Researcher: Which surface does this 63-residue minibinder cover on its target, a GCN5-like N-acetyltransferase from Hoyosella?

The target is MWAIRPVQDADSEQLIALIGACWSEFPGCILDVDLEEQWLRAPAAAYAAFGGAFWVADDEGMILGSSGFRPSLASLAEIKGVYVAASARRHGLATVLVKQAEQSALDAGYTGVQAWSDTRFTGAHNLYARLGYARTGRSRDLHDISHSTEIEFAKEL

The starting binder is MDHISPATYRRLVQAILEALDAGTEEAREEARRFFLEQGVSPEEFEALWDMVAYYYEHDRSSF

The predicted pose of the binder on its target:
Amino acid sequence: MWAIRPVQDADSEQLIALIGACWSEFPGCILDVDLEEQWLRAPAAAYAAFGGAFWVADDEGMILGSSGFRPSLASLAEIKGVYVAASARRHGLATVLVKQAEQSALDAGYTGVQAWSDTRFTGAHNLYARLGYARTGRSRDLHDISHSTEIEFAKEL
Amino acid sequence: MDHISPATYRRLVQAILEALDAGTEEAREEARRFFLEQGVSPEEFEALWDMVAYYYEHDRSSF
């Protein structure tokens, strides 16, 4: 049975494996940690330095999922890093993780959240809709090695 | 920045994000002035600016 806990820097290797496995399900999504995702080398330190919080679902030492928040524009908290291992999907874990990140943001004084989700991640889009997020109509191109376009979701807490 | 509350720290990060989004020297200088008002040295401002700018440009959003 998993428990939700704050990330530790020692979680680096398992988070890289988790995110890499998730991205491998989508054509063109490339994980290059040292080029584009260096926060994964020290994830607890990175989120603390940015003023956010990051959480993992730990099942007897195995990380099955993650989520977090960071300060963003317009006094919003950005929900980030929502990943769930394929073996742990369809058991409500993604919902629990997003709600943990939202509660963390609420505890930090935020009343609104946003999430940016790659256009390829239709499962995440459905999750945010079920959790009461609305598409704002905004999109952005990241100009990253994966050629990502993201769409914005937002919710009042 | 041991004298800065977590809430104030988040406001400092937010101020940098807003200045990066505006993309002007005037916005950067306004953020720097806010830091000084909070007792944060110019050196600490530059360090936090570089860190926030790096993550602002490189982190992919969640699924």
């Amino acid at each position: 049975m998993w428990a939700i806990r704050p990330v530790q820097d020692a979680d680096s290797e398992q988070l890289i494996a988790l995110i890499g496995a998730c991205w491998s399900e989508f054509p063109g999504c490339i994980l290059d940690v040292d080029l584009e995702e260096q926060w994964l080398r020290a994830p607890a330190a990175a989120y603390a330095a940015f003023g956010g919080a990051f959480w993992v679902a730990d099942d007897e030492g195995m990380i099955l999922g993650s989520s977090g928040f960071r300060p963003s524009l317009a006094s919003l908290a950005e929900i980030k890093g929502v990943y769930v291992a394929a073996s742990a999907r369809r058991h409500g874990l993604a919902t629990v993780l997003v709600k943990q990140a939202e509660q963390s943001a609420l505890d930090a004084g935020y009343t609104g959240v946003q999430a940016w989700s790659d256009t390829r991640f239709t499962g995440a889009h459905n999750l945010y809709a079920r959790l009461g997020y609305a598409r704002t109509g905004r999109s952005r191109d990241l100009h990253d090695i994966s050629h990502s376009t993201e769409i914005e979701f937002a919710k009042e807490l | 920045m041991d004298h800065i509350s977590p809430a104030t720290y988040r406001r400092l990060v937010q101020a940098i994000l807003e200045a990066l989004d505006a993309g002007t020297e005037e916005a950067r200088e306004e953020a720097r002035r806010f830091f000084l008002e909070q007792g944060v040295s110019p050196e600490e401002f530059e360090a936090l600016w570089d860190m926030v700018a790096y993550y602002y440009e490189h982190d992919r959003s969640s699924f």

Modeller: It covers a largely nonpolar patch around the target's Ala49, Phe50 and Pro71, using its first and third helices. Its end reaches toward the target's charged Arg70 and Arg140. Every structure and binding outcome here is a computational prediction, not a measurement. Swaps are always in the binder, and the residues they touch are the target's.

Researcher: Gln14, in the first helix, hydrogen-bonds to Ser75 and rests against it. Is Gln14His predicted to be the better binder?

Modeller: Yes, predicted better, so it carries forward. Histidine lies against Pro71, Ser72, Ser75 and Tyr110, and hydrogen-bonds to Tyr110 and the Ser72 backbone. A compact polar ring probably suits a site offering both packing and hydrogen bonds.

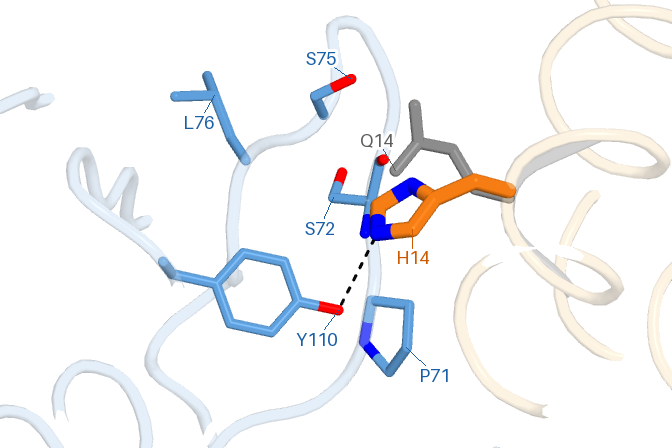
Gln14His near target Pro71, Ser72, Ser75 and Tyr110, with the old side chain gray, the new one orange and target residues blue. In every panel, a dashed line is a polar contact in that particular model; the description keeps to bonds found in a majority of the models.

Researcher: Leu48, in the third helix, only grazes Ala49. Is Leu48Trp expected to enhance or reduce affinity?

Modeller: It is expected to reduce it. Tryptophan finds no lasting contact, and the binder's Leu17 leaves target Phe50. The bulk may disturb neighbouring packing without adding any.

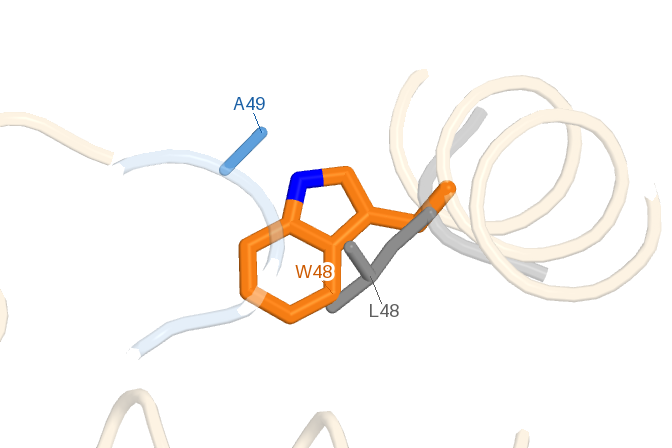
Leu48Trp near target Ala49.

Researcher: His58, further along that helix, brushes Leu35. Should His58Arg keep, gain or lose binding?

Modeller: It is predicted to keep it, so the best design so far is unchanged. Arginine only skims Glu36, apparently too loosely for their opposite charges to matter.

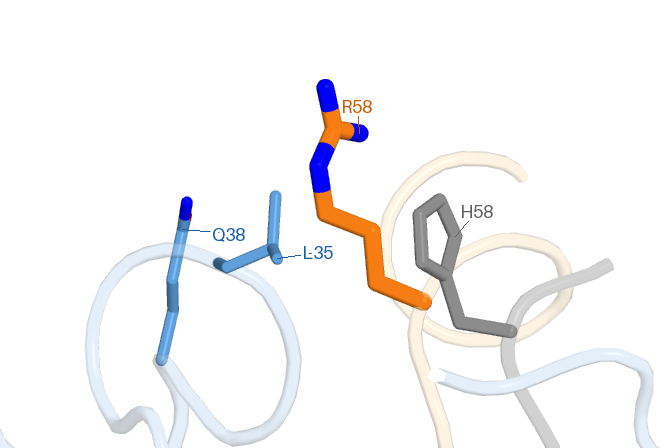
His58Arg near target Leu35 and Gln38.

Researcher: Tyr9, in the first helix, sits against Ala49 and Gly51 and hydrogen-bonds to the Ala49 backbone. Does Tyr9Pro outperform the best design so far?

Modeller: No, its predicted binding is far worse. Proline retains just a faint touch on Gly51. It cannot donate that hydrogen bond and may also distort the helix.

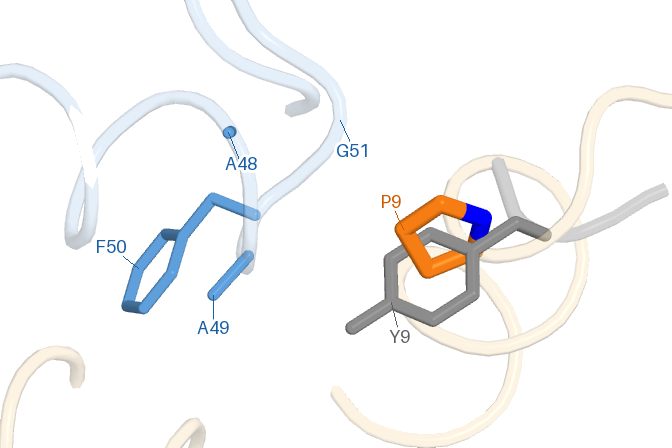
Tyr9Pro near target Ala49, Phe50 and Gly51.

Researcher: Take His58Met, Arg60Phe and Phe63His together. In the current model His58 grazes Leu35, Arg60 grazes Asp141 and Leu142, and Phe63 has no stable partner. Is this variant predicted to bind better?

Modeller: No, predicted comparable, and it is set aside. The pose shifts, with Met58 against Glu36, Phe60 just reaching Arg140 and His63 just reaching His143. Loose contacts seem mostly to be traded for others.

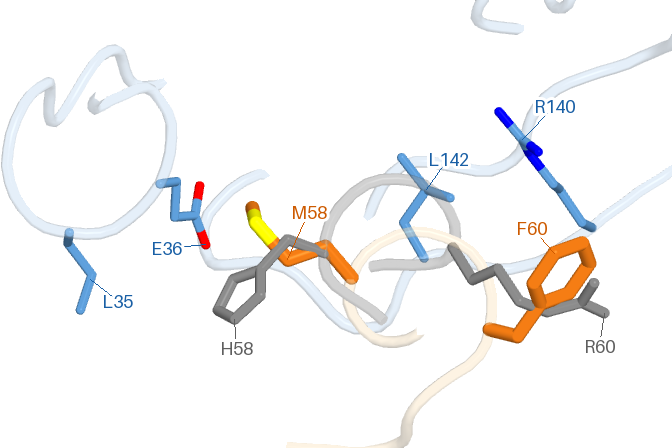
Arg60Phe and His58Met near target Leu35, Glu36, Arg140 and Leu142.

Researcher: What is expected of affinity with Val52Leu, His58Arg and Ser61Gly? Val52 lightly touches Phe50, His58 brushes Leu35, and Ser61, in the tail, skims Leu142 and His143.

Modeller: It is expected to rise, and all three are kept. Leu52 and Arg58 make only light contact, and Gly61 nothing steady. However, the binder's Tyr54 and Tyr55 gain hydrogen bonds to the backbones of Leu35 and Trp39, respectively. The third helix may sit better, though no single swap can take the credit.

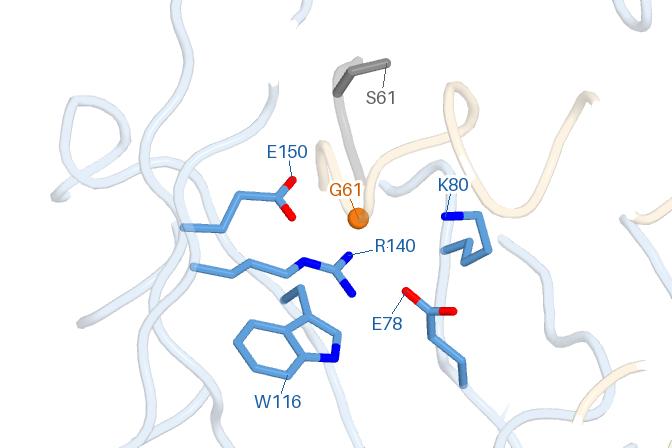
Ser61Gly, with the old binder laid onto the new pose, near target Glu78, Arg140 and Glu150.

Researcher: Met51, in the third helix, lies against Ala49 and Phe50. Does Met51Phe keep, gain or lose binding?

Modeller: It is predicted to gain, and becomes the best design so far. Phenylalanine adds Ala46 to those partners, and the binder's Leu52 settles onto Phe50. A broad, rigid ring probably covers this nonpolar patch better than a flexible chain.

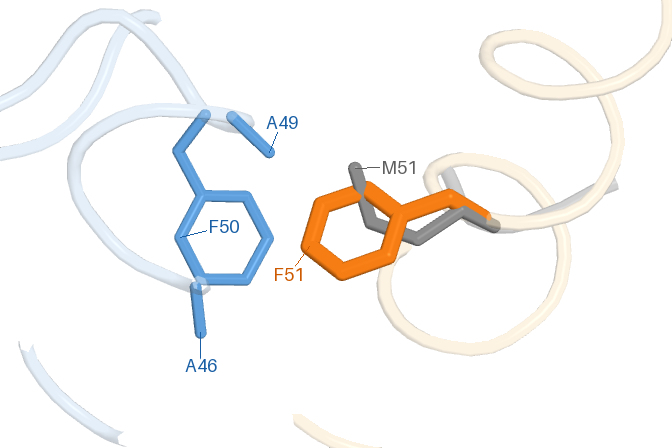
Met51Phe near target Ala46, Ala49 and Phe50.

Researcher: Arg10, in the first helix, lies along Gly51, Ala108 and Tyr110, hydrogen-bonding to the Gly51 backbone. Leu52 rests on Phe50. Does Arg10Asn with Leu52Met outperform the best design so far?

Modeller: No, it is predicted to underperform. Asn10 has only a hydrogen bond to Tyr110, Met52 has no steady contact, and the binder's His14 loses packing. Either swap could be responsible.

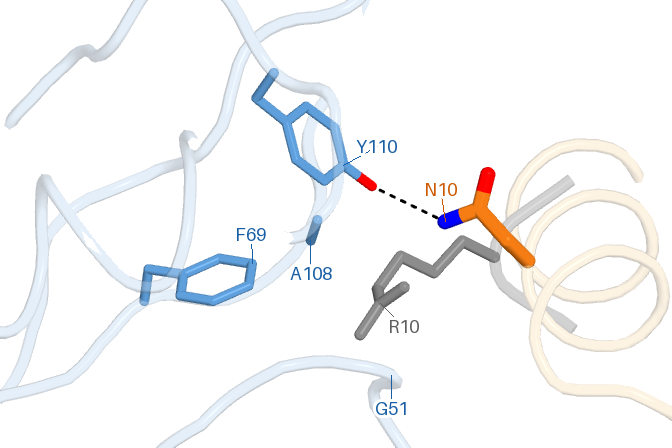
Arg10Asn near target Gly51, Ala108 and Tyr110.

Researcher: Consider Tyr9Arg, Phe51Gln and Arg58His. Tyr9 holds Ala49 and Gly51, Phe51 covers Ala46, Ala49 and Phe50, and Arg58 grazes Glu36. Is the combination predicted to bind better?

Modeller: No, predicted far worse. Arg9 preserves the tyrosine's contacts and His58 stays peripheral, while Gln51 scarcely reaches Ala49. Lost nonpolar coverage is a plausible cause, but the effects are not separated.

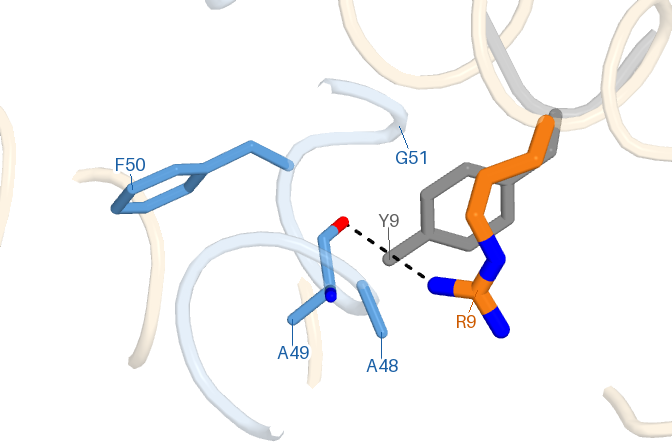
Tyr9Arg near target Ala49, Phe50 and Gly51.

Researcher: Are His14Trp, Phe51Asp and Tyr54Phe together expected to enhance or reduce affinity? His14 sits between Pro71 and Tyr110, Phe51 covers the Phe50 patch, and Tyr54 meets Gln38 and hydrogen-bonds to the Leu35 backbone.

Modeller: They are expected to reduce it greatly. No reliable pose emerges, so the new contacts are unknown. Crowding at binder position 14, charge on a nonpolar patch and the missing tyrosine hydroxyl could each contribute.

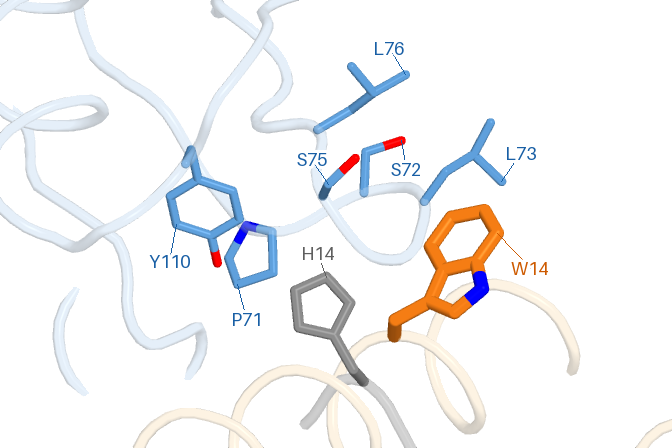
His14Trp near target Pro71, Ser72, Ser75 and Tyr110.

Researcher: The tail residues Ser62 and Phe63 now have no lasting target contact. Does Ser62Leu with Phe63Ile keep, gain or lose binding?

Modeller: It is predicted to gain, so both are retained. Neither new residue holds the target either. Elsewhere, the binder's Val13 regains Phe50 and its Tyr54 hydrogen-bonds to Gln38, but the contacts leave unclear how the tail helps.

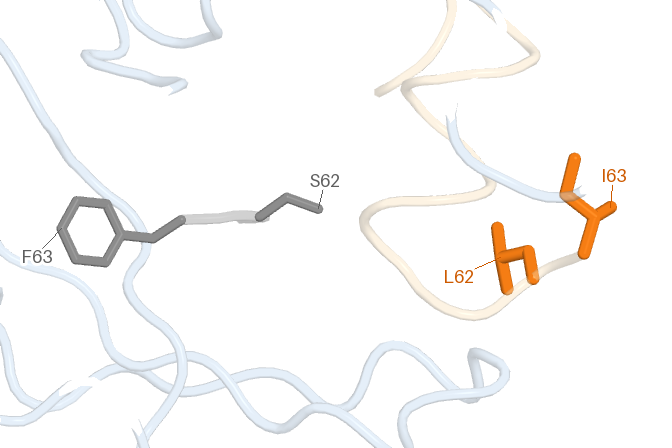
Phe63Ile and Ser62Leu, with the old binder laid onto the new pose and no target residue close enough to draw.

Researcher: Tyr9 hydrogen-bonds to the Ala49 backbone, and Tyr54 to Gln38 and the Leu35 backbone. Does Tyr9Arg with Tyr54Asp outperform the best design so far?

Modeller: No, it is predicted to fall far short. Arg9 still lies on Ala49 and Gly51 but lacks the hydrogen bond, and Asp54, probably too short, makes no stable contact. The binder's Arg58 also loses a salt bridge it has by now formed with Glu36. The blame cannot be divided.

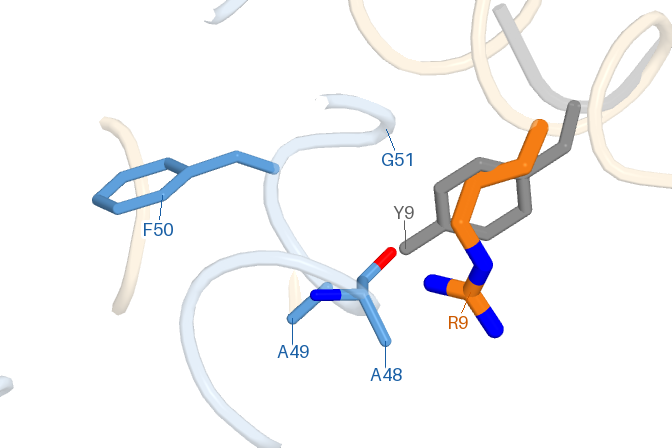
Tyr9Arg near target Ala48, Ala49, Phe50 and Gly51.

Researcher: Asp59, in the third helix, forms a salt bridge with Arg70 and a backbone hydrogen bond with Arg140, but sits near the like-charged Glu78. Is Asp59Phe predicted to be the better binder?

Modeller: No, predicted worse. The ring lies against Arg140 and Leu142, but both polar links disappear. They seem worth more than the new packing and the relief from repulsion.

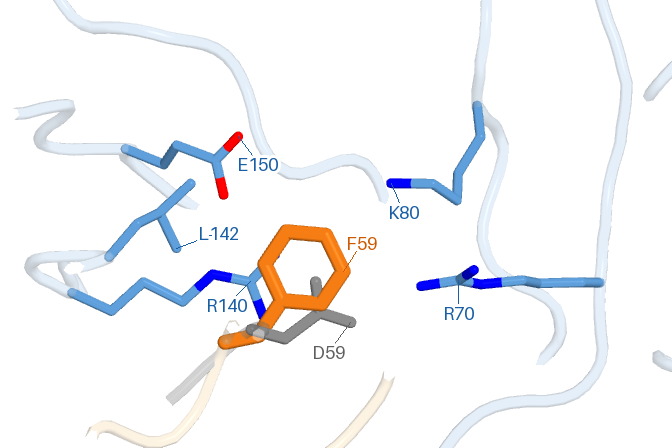
Asp59Phe near target Arg70, Arg140 and Leu142.

Researcher: Phe51 spans Ala46, Ala49 and Phe50. Is Phe51Gln alone expected to enhance or reduce affinity?

Modeller: It is expected to reduce it. Glutamine only brushes Ala49, and the salt bridge from binder Arg58 to Glu36 goes. This isolated swap supports a preference for a large nonpolar side chain here.

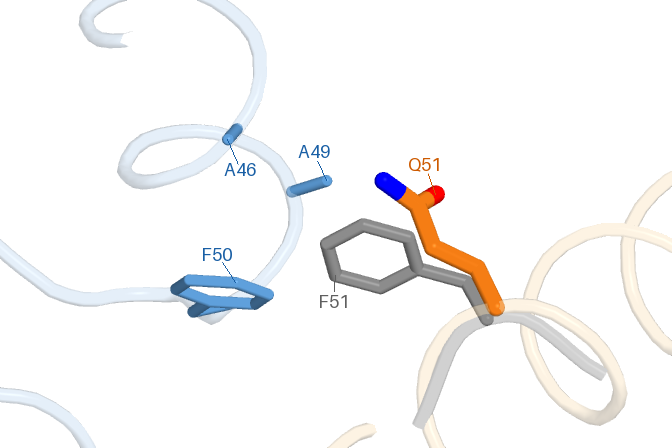
Phe51Gln near target Ala46, Ala49 and Phe50.

Researcher: Arg10 lies across Gly51, Pro71, Ala108 and Tyr110, Leu52 rests on Phe50, and Arg58 pairs with Glu36. Do Arg10Phe, Leu52His and Arg58Gln together keep, gain or lose binding?

Modeller: They are predicted to lose it in part. Phe10 touches only Tyr110. His52 stays on Phe50 and hydrogen-bonds to the Ala49 backbone, while Gln58 exchanges the salt bridge for a hydrogen bond to the Glu36 backbone. Those bonds apparently fail to offset the losses, which include the one from binder His14 to Ser72.

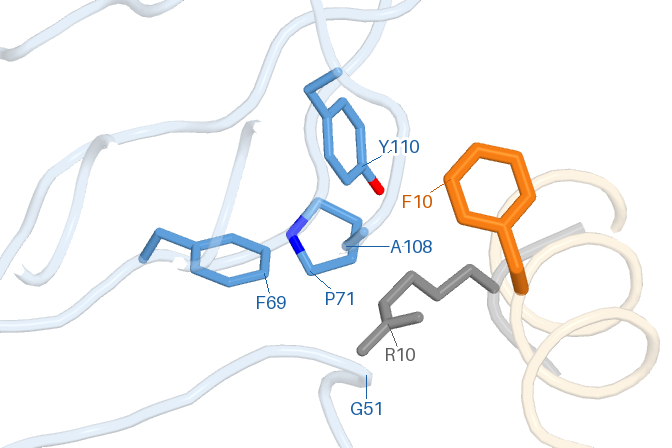
Arg10Phe near target Gly51, Pro71, Ala108 and Tyr110.

Researcher: Arg58 both rests against Glu36 and pairs with its charge. Does Arg58Thr outperform the best design so far?

Modeller: No, it is predicted to underperform. Threonine merely grazes Leu142, and the binder's Tyr54 lets go of Gln38. Arginine made little difference when it only skimmed Glu36, so its value probably depends on the helix being placed for the salt bridge.

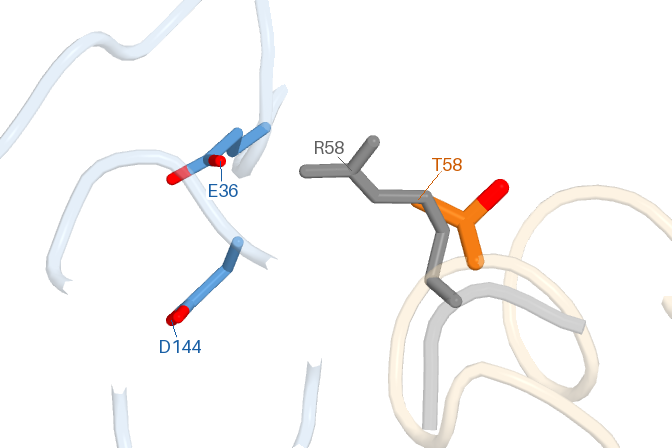
Arg58Thr near target Glu36 and Asp144.

Researcher: Which design is best overall?

Modeller: The one carrying Gln14His, Met51Phe, Val52Leu, His58Arg, Ser61Gly, Ser62Leu and Phe63Ile. It is predicted to bind far better than the start, with a confidently modelled interface.

Its sequence is MDHISPATYRRLVHAILEALDAGTEEAREEARRFFLEQGVSPEEFEALWDFLAYYYERDRGLI

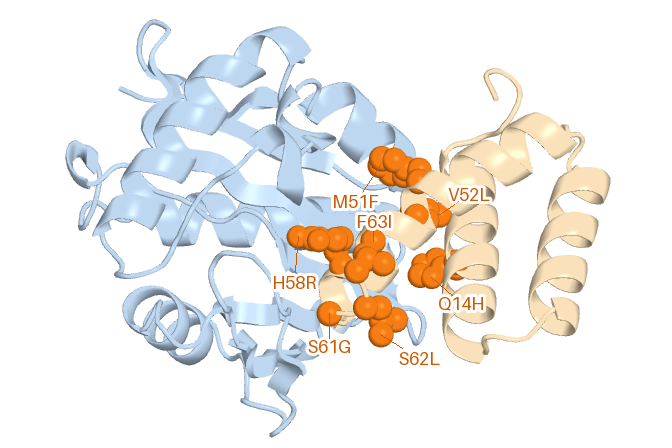
The final complex, with the target pale blue, the binder pale orange and side chains that differ from the start as orange spheres.

Researcher: What does this target want from a binder?

Modeller: The predictions favor nonpolar coverage of target Ala46, Ala49, Phe50 and Pro71, led by an aromatic ring at binder position 51 and supported by Val13, Leu17, Leu52 and Tyr55. Around that, they favor side chains that both pack and hydrogen-bond: the binder's Tyr9, His14 and Tyr54. At the edges, they favor binder Asp59 facing target Arg70, and binder Arg58 where it can reach Glu36. The long Arg10 also looks worth keeping, though it and Tyr54 are only ever changed alongside other residues.

On the binder, they argue against proline at 9, tryptophan at 48, glutamine or likely any charged group at 51, and giving up established salt bridges at 58 and 59. The tail accepts changes but offers no dependable contact to build on.